Student: The target is HPt domain-containing protein from Citrobacter koseri, and the binder is an antibody Fv, with each chain numbered sequentially from its first residue.
Target sequence: MRVAGELAGVITLPATYFHFRYTGASRCVQGEFIGKLKLRLEQRDRDKVGRMAHRINGGARMMNYTPLKETCEALEVACNNEQDWETIEQLVKCVLEDMVRFNKWLAEKS
Starting design, heavy (H:) and light (L:) variable domains: VH: QVQLVESGAEVKKPGSSVKVSCKASGGSIRNLAISWVRQAPGQGPEWMGGIIPKHDYIKYAPKFQGRVTITADDFAGTVYMELSSLRSEDTAMYYCAKLKSVGVGHYFDVWGKGTTVTVSS VL: QSVLTQPPSVSAAPGQKVTISCSGSSSQIEIFSLSWYQQLPGTAPKLLIYDNNKRPSGIPDRFSGSKSGTSATLGITGLQTGDEADYYCGTLDYIGSRQFVFGGGTKLTVL

Modelled complex:
């Protein structure tokens, strides 16, 4: 069962329609997460940055996209270890880069 | 357990390109993370870049960005590394190696035997 | 140039113990686990220690690893002449970009 049908529950959509809608919704969620991660970094809030990394990792795990999973895990560990902000900024940059790659990969998956 | 074998040694002139292959046996390369690591004589290993074929995910070390291209042919079970604009300091042993990753643990558990690229005029 | 710092050489007599150090940064060794590689003359590197202190199958327990802060140590006890090799540490690094980095290496001589 693919991720979909929440809106209607009883409405069956064609596989291509379902895949396109899921892929589009995933990219919209990733865009929101990019903005939130940047904001939380600007606020210098390690706990919120780490929690955002955890949420982004949820999407990467769902699609089994290993590069983003690993980068998100590194960022979460760095936040939990209270690493300096230069280190956390570099890891956030890497998460953002891998999110862009993930979005491109999702768009080409079909 | 997968095994990795690089293509044969090459002698090249400065300014040319070399393309080295790494063939995997004992499994598909699709789910593997394969890196290229070089080692100049008397020096330590140097990571050049890596690929995860199933994700179309490729990363290059900053030193080699713009000169190195890593590709994969899933059907042939082969990963390639092409290094352009060769210079004498590119003379080295070139290895392919499998990167294993678990959480924040990343290490090379399988190495090819290596292949020599010699750049001389 | 290496991002991880190792002494260029160490030596000891057969049967003795030697340690090899590896120093990095907090963005490296404190976040990512460290691995050690043995390179016998004329051969490819071989994984010796992974996840800071774990041994792959076939590596004897006289090889050990530890990590504290930004430093790691490879310990070798009961030295044998067959242990003469170059030893490298390695880990991930995210400075500039995601990349794997090795130490410059330590040549072990068994006298």
């Amino acid at each position: 069962m693919r991720v979909a049908g929440e809106l209607a529950g009883v409405i069956t959509l064609p596989a291509t329609y379902f895949h396109f809608r899921y892929t589009g919704a995933s990219r919209c969620v990733q865009g929101e997460f990019i903005g939130k991660l940047k904001l939380r970094l600007e606020q210098r809030d390690r706990d919120k940055v780490g929690r955002m990394a955890h949420r982004i990792n949820g999407g990467a795990r769902m699609m089994n996209y290993t590069p983003l999973k690993e980068t998100c895990e590194a960022l979460e560990v760095a936040c939990n270890n209270e690493q300096d902000w230069e280190t956390i900024e570099q890891l956030v940059k890497c998460v953002l880069e891998d999110m862009v790659r993930f979005n491109k990969w999702l768009a080409e998956k079909s | 357990q997968v095994q990795l074998v690089e293509s044969g040694a090459e002698v090249k002139k400065p300014g040319s390109s070399v393309k080295v292959s790494c063939k995997a046996s004992g499994g598909s390369i699709r789910n593997l993370a394969i890196s290229w690591v070089r080692q100049a004589p008397g020096q330590g290993p140097e990571w050049m870049g890596g690929i995860i074929p199933k994700h179309d995910y490729i990363k290059y070390a900053p030193k080699f960005q713009g000169r190195v291209t890593i590709t994969a042919d899933d059907f042939a079970g082969t990963v390639y590394m092409e290094l352009s604009s060769l210079r004498s300091e590119d003379t080295a042993m070139y290895y392919c190696a499998k990167l294993k990753s678990v959480g924040v643990g990343h290490y090379f558990d399988v190495w090819g035997k290596g292949t020599t690229v010699t750049v001389s005029s | 140039q290496s991002v991880l710092t190792q002494p260029p050489s160490v030596s000891a007599a057969p049967g003795q113990k030697v340690t090899i150090s590896c120093s990095g940064s907090s963005s490296q060794i404190e976040i990512f686990s460290l691995s050690w590689y043995q390179q016998l003359p004329g051969t490819a590197p071989k994984l010796l220690i992974y996840d800071n202190n774990k041994r792959p199958s076939g590596i004897p327990d006289r090889f050990s690893g530890s990590k504290s802060g930004t430093s790691a140590t490879l310990g070798i006890t009961g030295l044998q002449t067959g242990d003469e090799a170059d030893y490298y540490c390695g880990t991930l690094d995210y400075i500039g970009s995601r990349q794997f980095v090795f130490g410059g290496g330590t040549k072990l001589t068994v006298l």

Tutor: Every structure and every outcome here is computed by a prediction model, and none has been confirmed by experiment.

Student: The first trial combines H:Y57->R/H:H106->N/L:S26->T. Relative to the working design, would it be expected to raise or lower binding to the target?

Tutor: Lower it, most likely, and by a large margin. In the starting design, H:Y57 in CDR-H2 packs on the target's P67, D98 and R101 and hydrogen-bonds to D98. H:H106 in CDR-H3 packs on the target's E70, and L:S26 in CDR-L1 hydrogen-bonds to the target's Q83. With all three replaced, the model can't place the complex reliably, so there are no new contacts to read. Nor can the blame be divided among the three. The working design is still the starting one.

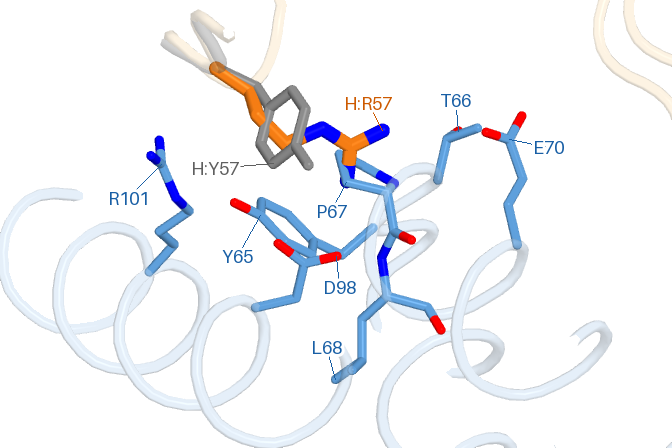
Close-up of H:Y57->R laid onto the earlier design's pose, with the old side chain gray, the new one orange and target residues, including P67, D98 and R101, blue. These views use one predicted model apiece and draw its polar contacts as dashes; a bond that most other predictions lack is treated as absent in the text.

Student: Next is H:Y57->Q alone. Is this variant worse at binding the target than the working design?

Tutor: Yes, it is predicted to be much worse. This trial isolates position 57: losing the tyrosine is enough to leave the model without a dependable pose. Glutamine can still hydrogen-bond, but it has no aromatic ring to lay against P67 and R101, which is probably the costly part. Arginine, in the previous trial, lacks the ring too. H:Y57 stays.

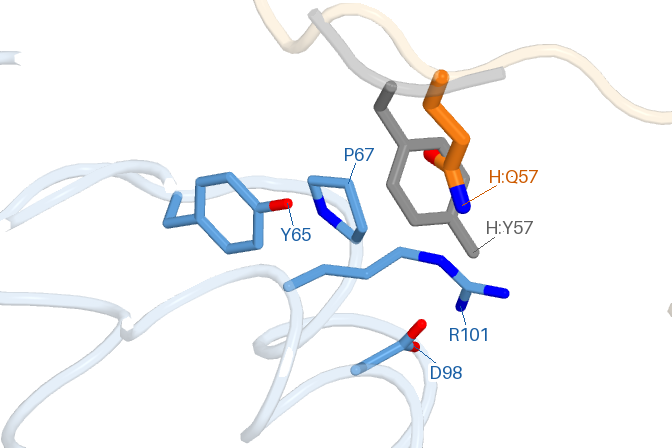
Close-up of H:Y57->Q, with the target's Y65, P67, D98 and R101.

Student: Now H:G103->A, in CDR-H3. Is it likely to gain or lose affinity for the target?

Tutor: Likely neither; predicted affinity roughly holds. Glycine only grazes the target's E73, and so does alanine, which adds just one methyl group. Elsewhere the changes go both ways. H:H106 gains a hydrogen bond to E70 and L:R98 a salt bridge with D98, while L:E30 loses its hydrogen bond to Q83 and L:I31 its packing on A78. The mutation isn't carried forward.

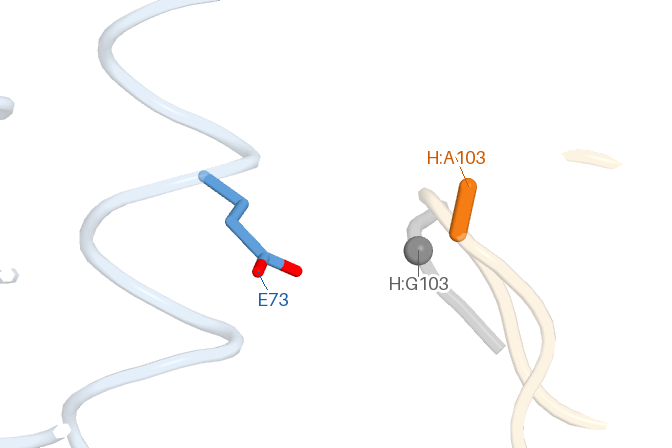
Close-up of H:G103->A, with the target's E73.

Student: H:K54->I puts a greasy side chain in CDR-H2 where a charged one was. Does it weaken the predicted interaction between the binder and the target?

Tutor: No, the interaction is predicted to tighten. The listed contact at this position is the same before and after: a hydrogen bond from the binder's own backbone to the target's W105. Because the backbone makes it, swapping the side chain needn't disturb it. That explains why nothing is lost, but the contacts don't show where the gain comes from. H:I54 joins the working design.

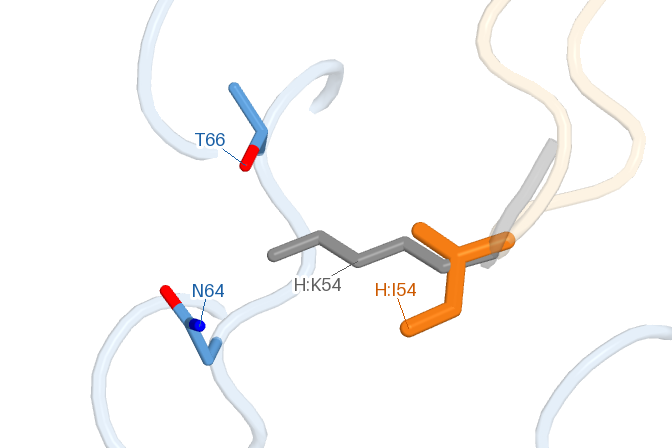
Close-up of H:K54->I, with the target's N64 and T66.

Student: Two positions earlier in the same loop, there is H:I52->T. Should it go into the affinity-maturation round?

Tutor: Optional; predicted binding seems about unchanged. The isoleucine has only a marginal contact with the target's P67, and the smaller, more polar threonine has no steady contact at all. H:Y57 also loses its hydrogen bond and packing on D98, and H:R30 comes near the target's K109, a pairing of like charges. None of this moves the prediction much, perhaps because H:I52 has so little contact to lose. The working design keeps isoleucine.

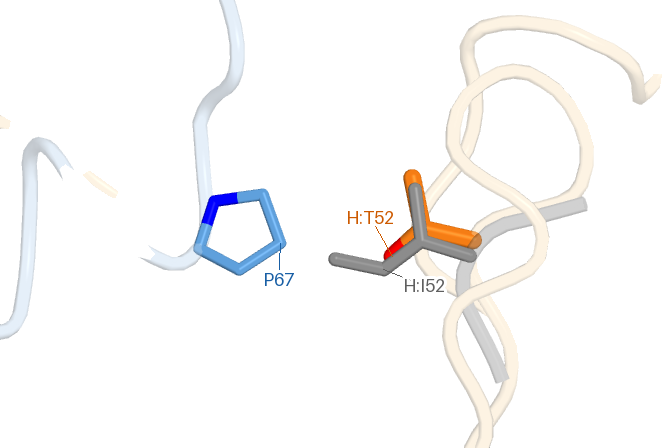
Close-up of H:I52->T, with the target's P67.

Student: The next trial is another triple, H:H55->V/H:K100->Q/H:G103->N. Relative to the working design, would it be expected to raise or lower binding?

Tutor: Lower it, most likely. H:H55, in CDR-H2, packs on the target's Y65 and P67, and its side chain hydrogen-bonds to the backbone of T66. Valine keeps the packing but can't make that hydrogen bond, a plausible part of the loss. The two CDR-H3 positions change little: residue 100 has no steady contact either way, and residue 103 still only grazes E73. Around them, H:I54 loses its backbone hydrogen bond to W105 and H:Y57 its contacts with D98, despite new contacts from H:V104, H:H106 and L:R98. With three mutations together, the cause stays unproven. None is kept.

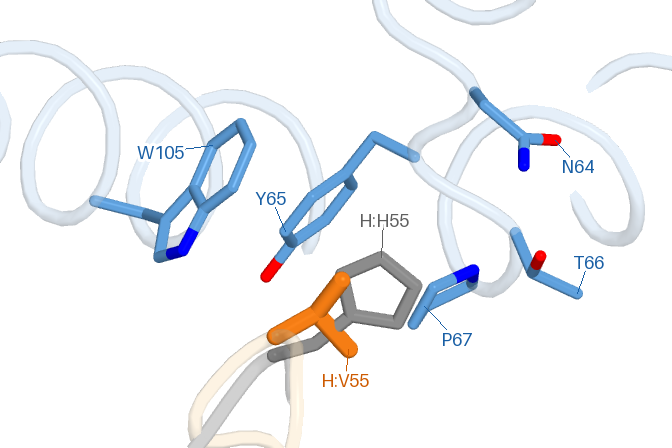
Close-up of H:H55->V, with the target's N64, Y65, T66, P67 and W105.

Student: What about H:S101->N, in CDR-H3? Is this variant worse at binding than the working design?

Tutor: Yes, it is predicted to be worse, although its contacts look richer. Serine hydrogen-bonds to the target's E70. Asparagine does the same and also packs on E70, while H:H106 gains a hydrogen bond to E70 and L:R98 a salt bridge with D98. The contacts don't explain the drop. They do warn that a longer contact list isn't the same as a better predicted binder. Serine stays.

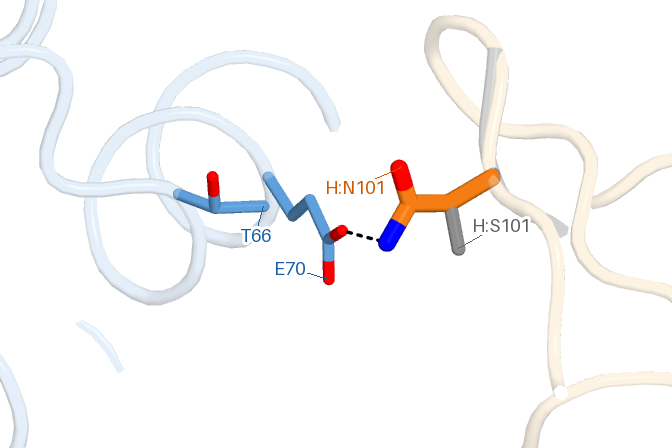
Close-up of H:S101->N, with the target's T66 and E70.

Student: Back at position 55, there is H:H55->N on its own. Is it likely to gain or lose affinity for the target?

Tutor: Likely to gain affinity, by the prediction. The asparagine side chain hydrogen-bonds to the backbone of both N64 and T66 on the target, where histidine in the working design reaches only T66's. It also keeps the packing on Y65 and P67. A small, polar amide seems to suit this stretch of exposed target backbone. Nearby, H:I52 now packs on T66, H:D56 on W105 and H:V104 on V77. H:Y57 loses its contacts with D98, yet the design still improves. H:N55 is carried forward.

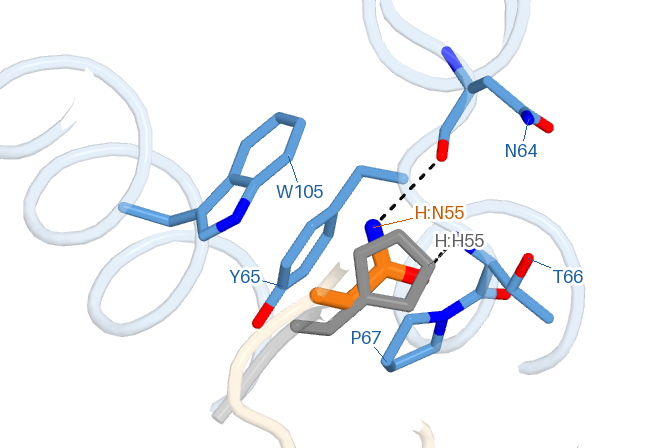
Close-up of H:H55->N, with the target's N64, Y65, T66, P67 and W105.

Student: H:K100->Q returns, this time alone. Does it weaken the predicted interaction?

Tutor: No, the interaction is predicted to be essentially unaffected. Neither lysine nor glutamine has a steady contact with the target, so removing the positive charge seems to cost nothing here. That makes this mutation an unlikely culprit in the earlier triple, though the working design has since changed. Lysine stays.

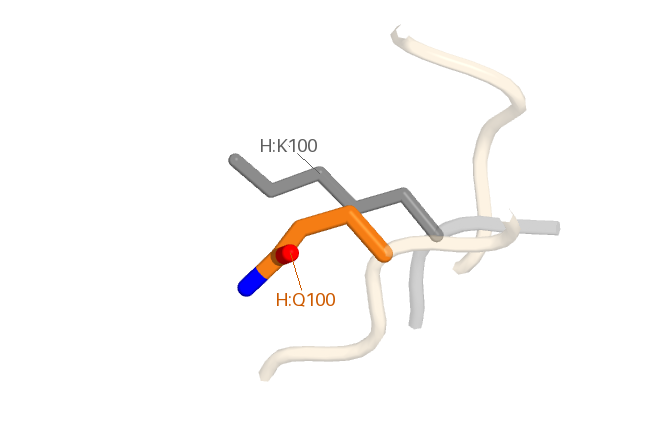
Close-up of H:K100->Q, with no target residue near enough to be drawn.

Student: And H:Y107->W, late in CDR-H3? Should it go into the affinity-maturation round?

Tutor: Optional; predicted binding seems about the same. Tyrosine here has no steady contact with the target, and tryptophan, though larger, finds none either. An aromatic side chain can only help directly where there is something to pack against. The working design keeps tyrosine.

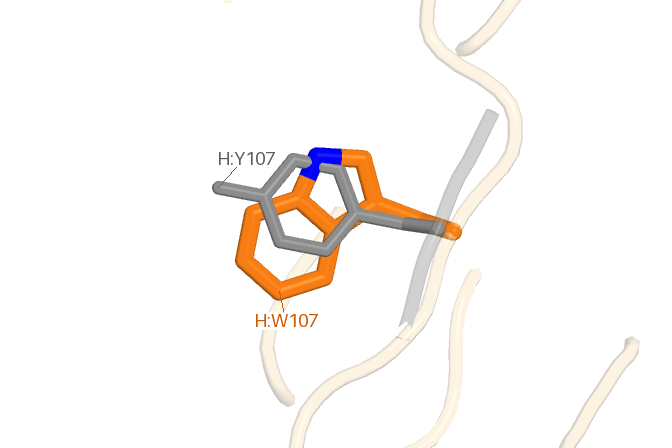
Close-up of H:Y107->W, with no target residue near enough to be drawn.

Student: Now the light chain, with L:E30->G/L:L92->R/L:S97->G. Relative to the working design, would this be expected to raise or lower binding?

Tutor: Raise it, most likely. In CDR-L1, L:E30 has a backbone hydrogen bond to the target's N81 and another hydrogen bond to Q83. Glycine keeps the first and loses the second, but L:S26 now hydrogen-bonds to Q83. In CDR-L3, L:L92 has no steady contact, whereas arginine forms a salt bridge with the target's E70, a sensible match of opposite charges. Residue 97 has no steady contact before or after. L:I31 also gains packing on V77, while L:Y94 loses C94. The new salt bridge is the most visible gain, but no trial separates the three mutations. All three are carried forward together.

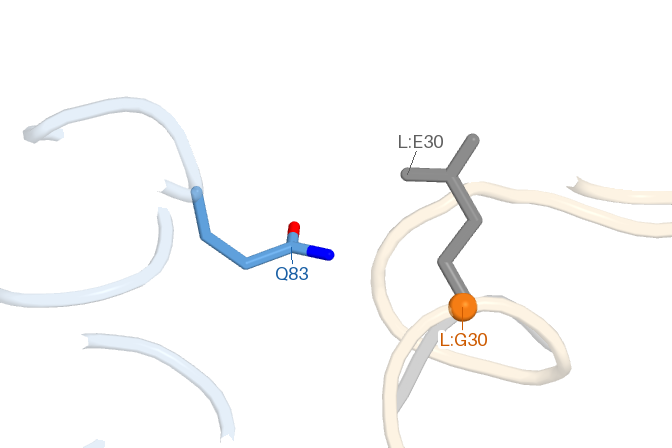
Close-up of L:E30->G, with the target's Q83.

Student: L:R98->Y, also in CDR-L3, trades a charge for an aromatic ring. Is this variant worse at binding than the working design?

Tutor: Yes, it is predicted to be worse. L:R98 forms salt bridges with the target's E97 and D98, and its side chain packs on C94 and hydrogen-bonds to that residue's backbone. Tyrosine packs on T71 instead. It carries no positive charge to answer the two acids, which probably accounts for much of the loss. L:Y94 gains packing on T87 and Q90, but L:S26 loses its hydrogen bonds to Q83. Arginine stays.

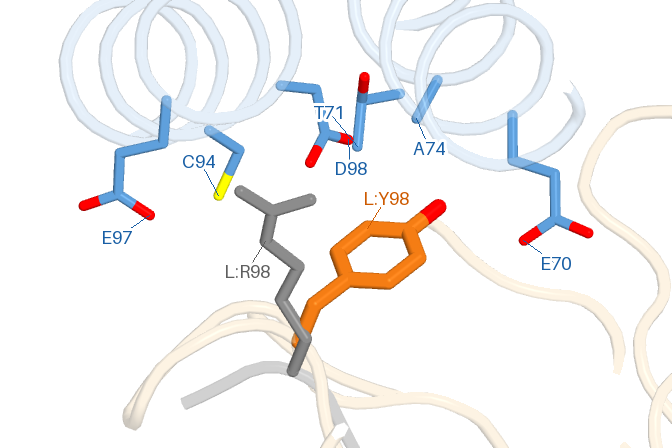
Close-up of L:R98->Y, with the target's E70, T71, A74, C94, E97 and D98.

Student: Next is L:I31->E, in CDR-L1. Is it likely to gain or lose affinity for the target?

Tutor: Likely to lose affinity, and heavily, by the prediction. L:I31 packs on the target's A74, V77, A78 and Q83, a mostly nonpolar patch. Glutamate would bring a negative charge there, a poor match for those small greasy side chains. The model no longer gives a trustworthy pose, so no replacement contacts can be described. Isoleucine stays.

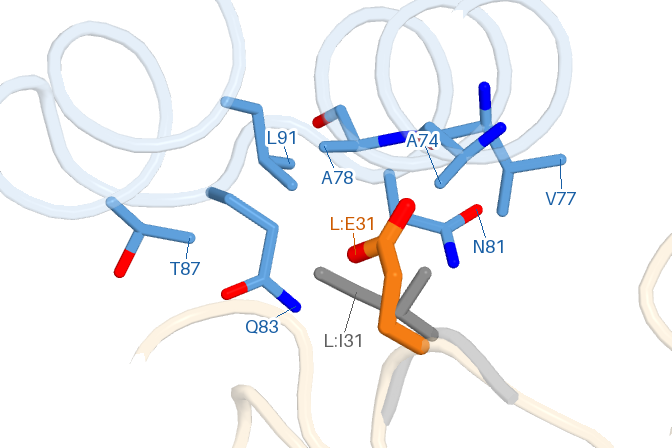
Close-up of L:I31->E laid onto the earlier design's pose, with target residues including A74, V77, A78 and Q83.

Student: Then L:Y94->K, in CDR-L3. Does it weaken the predicted interaction?

Tutor: Yes, it weakens it severely in the prediction. L:Y94 packs on the target's T71, A74 and L91. Lysine is flexible and charged, with no ring to cover that largely nonpolar surface, and the predicted pose again becomes unreliable. Tyrosine stays.

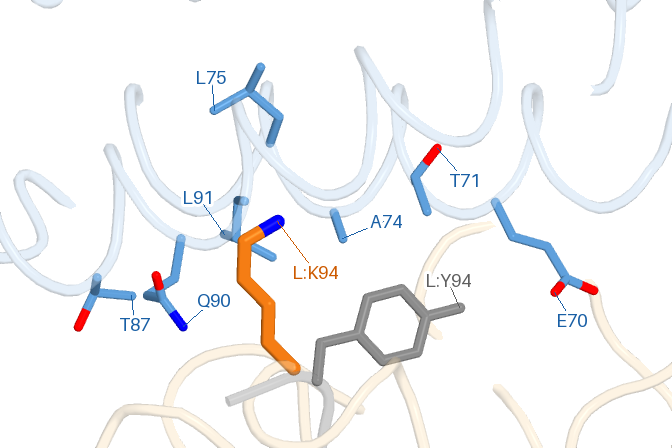
Close-up of L:Y94->K laid onto the earlier design's pose, with target residues including T71, A74 and L91.

Student: That was the last trial. Which design is the overall best?

Tutor: The one carrying H:K54->I, H:H55->N, L:E30->G, L:L92->R and L:S97->G. It is predicted to bind far better than the starting design.
Final design: VH: QVQLVESGAEVKKPGSSVKVSCKASGGSIRNLAISWVRQAPGQGPEWMGGIIPINDYIKYAPKFQGRVTITADDFAGTVYMELSSLRSEDTAMYYCAKLKSVGVGHYFDVWGKGTTVTVSS VL: QSVLTQPPSVSAAPGQKVTISCSGSSSQIGIFSLSWYQQLPGTAPKLLIYDNNKRPSGIPDRFSGSKSGTSATLGITGLQTGDEADYYCGTRDYIGGRQFVFGGGTKLTVL

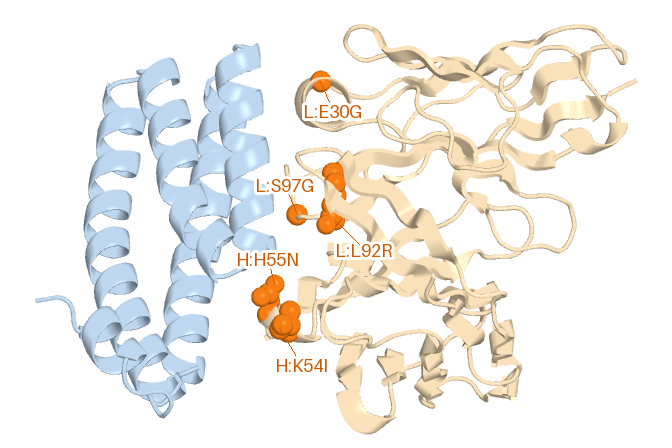
The whole final complex, with the target pale blue, the binder pale orange and the side chains that differ from the start shown as orange spheres.

Student: So what does this target want from a binder?

Tutor: The predictions favor aromatic side chains at H:57 and L:94. H:Y57 covers P67 and R101, and L:Y94 covers T71, A74 and L91. Glutamine at the first and lysine at the second are each enough to spoil the pose. L:31 calls for a greasy side chain against A74, V77 and A78, and a negative charge there should be avoided.

At H:55, a small polar side chain that can hydrogen-bond to the backbone of N64 and T66 looks best. Valine fares poorly there, though only in company with other mutations. H:54 favors isoleucine over lysine, for reasons the contacts leave open.

The target's acidic residues reward positive charge from CDR-L3. L:R98 answers E97 and D98, and replacing it with tyrosine costs predicted binding. L:R92 probably helps by pairing with E70, but it arrived with two other mutations. At H:101, serine is preferred to the bulkier asparagine.

Finally, H:K100->Q, H:G103->A and H:Y107->W change little, as does H:I52->T. The predictions favor spending effort on the positions that carry the interface, and judging a mutation by more than the number of contacts it adds.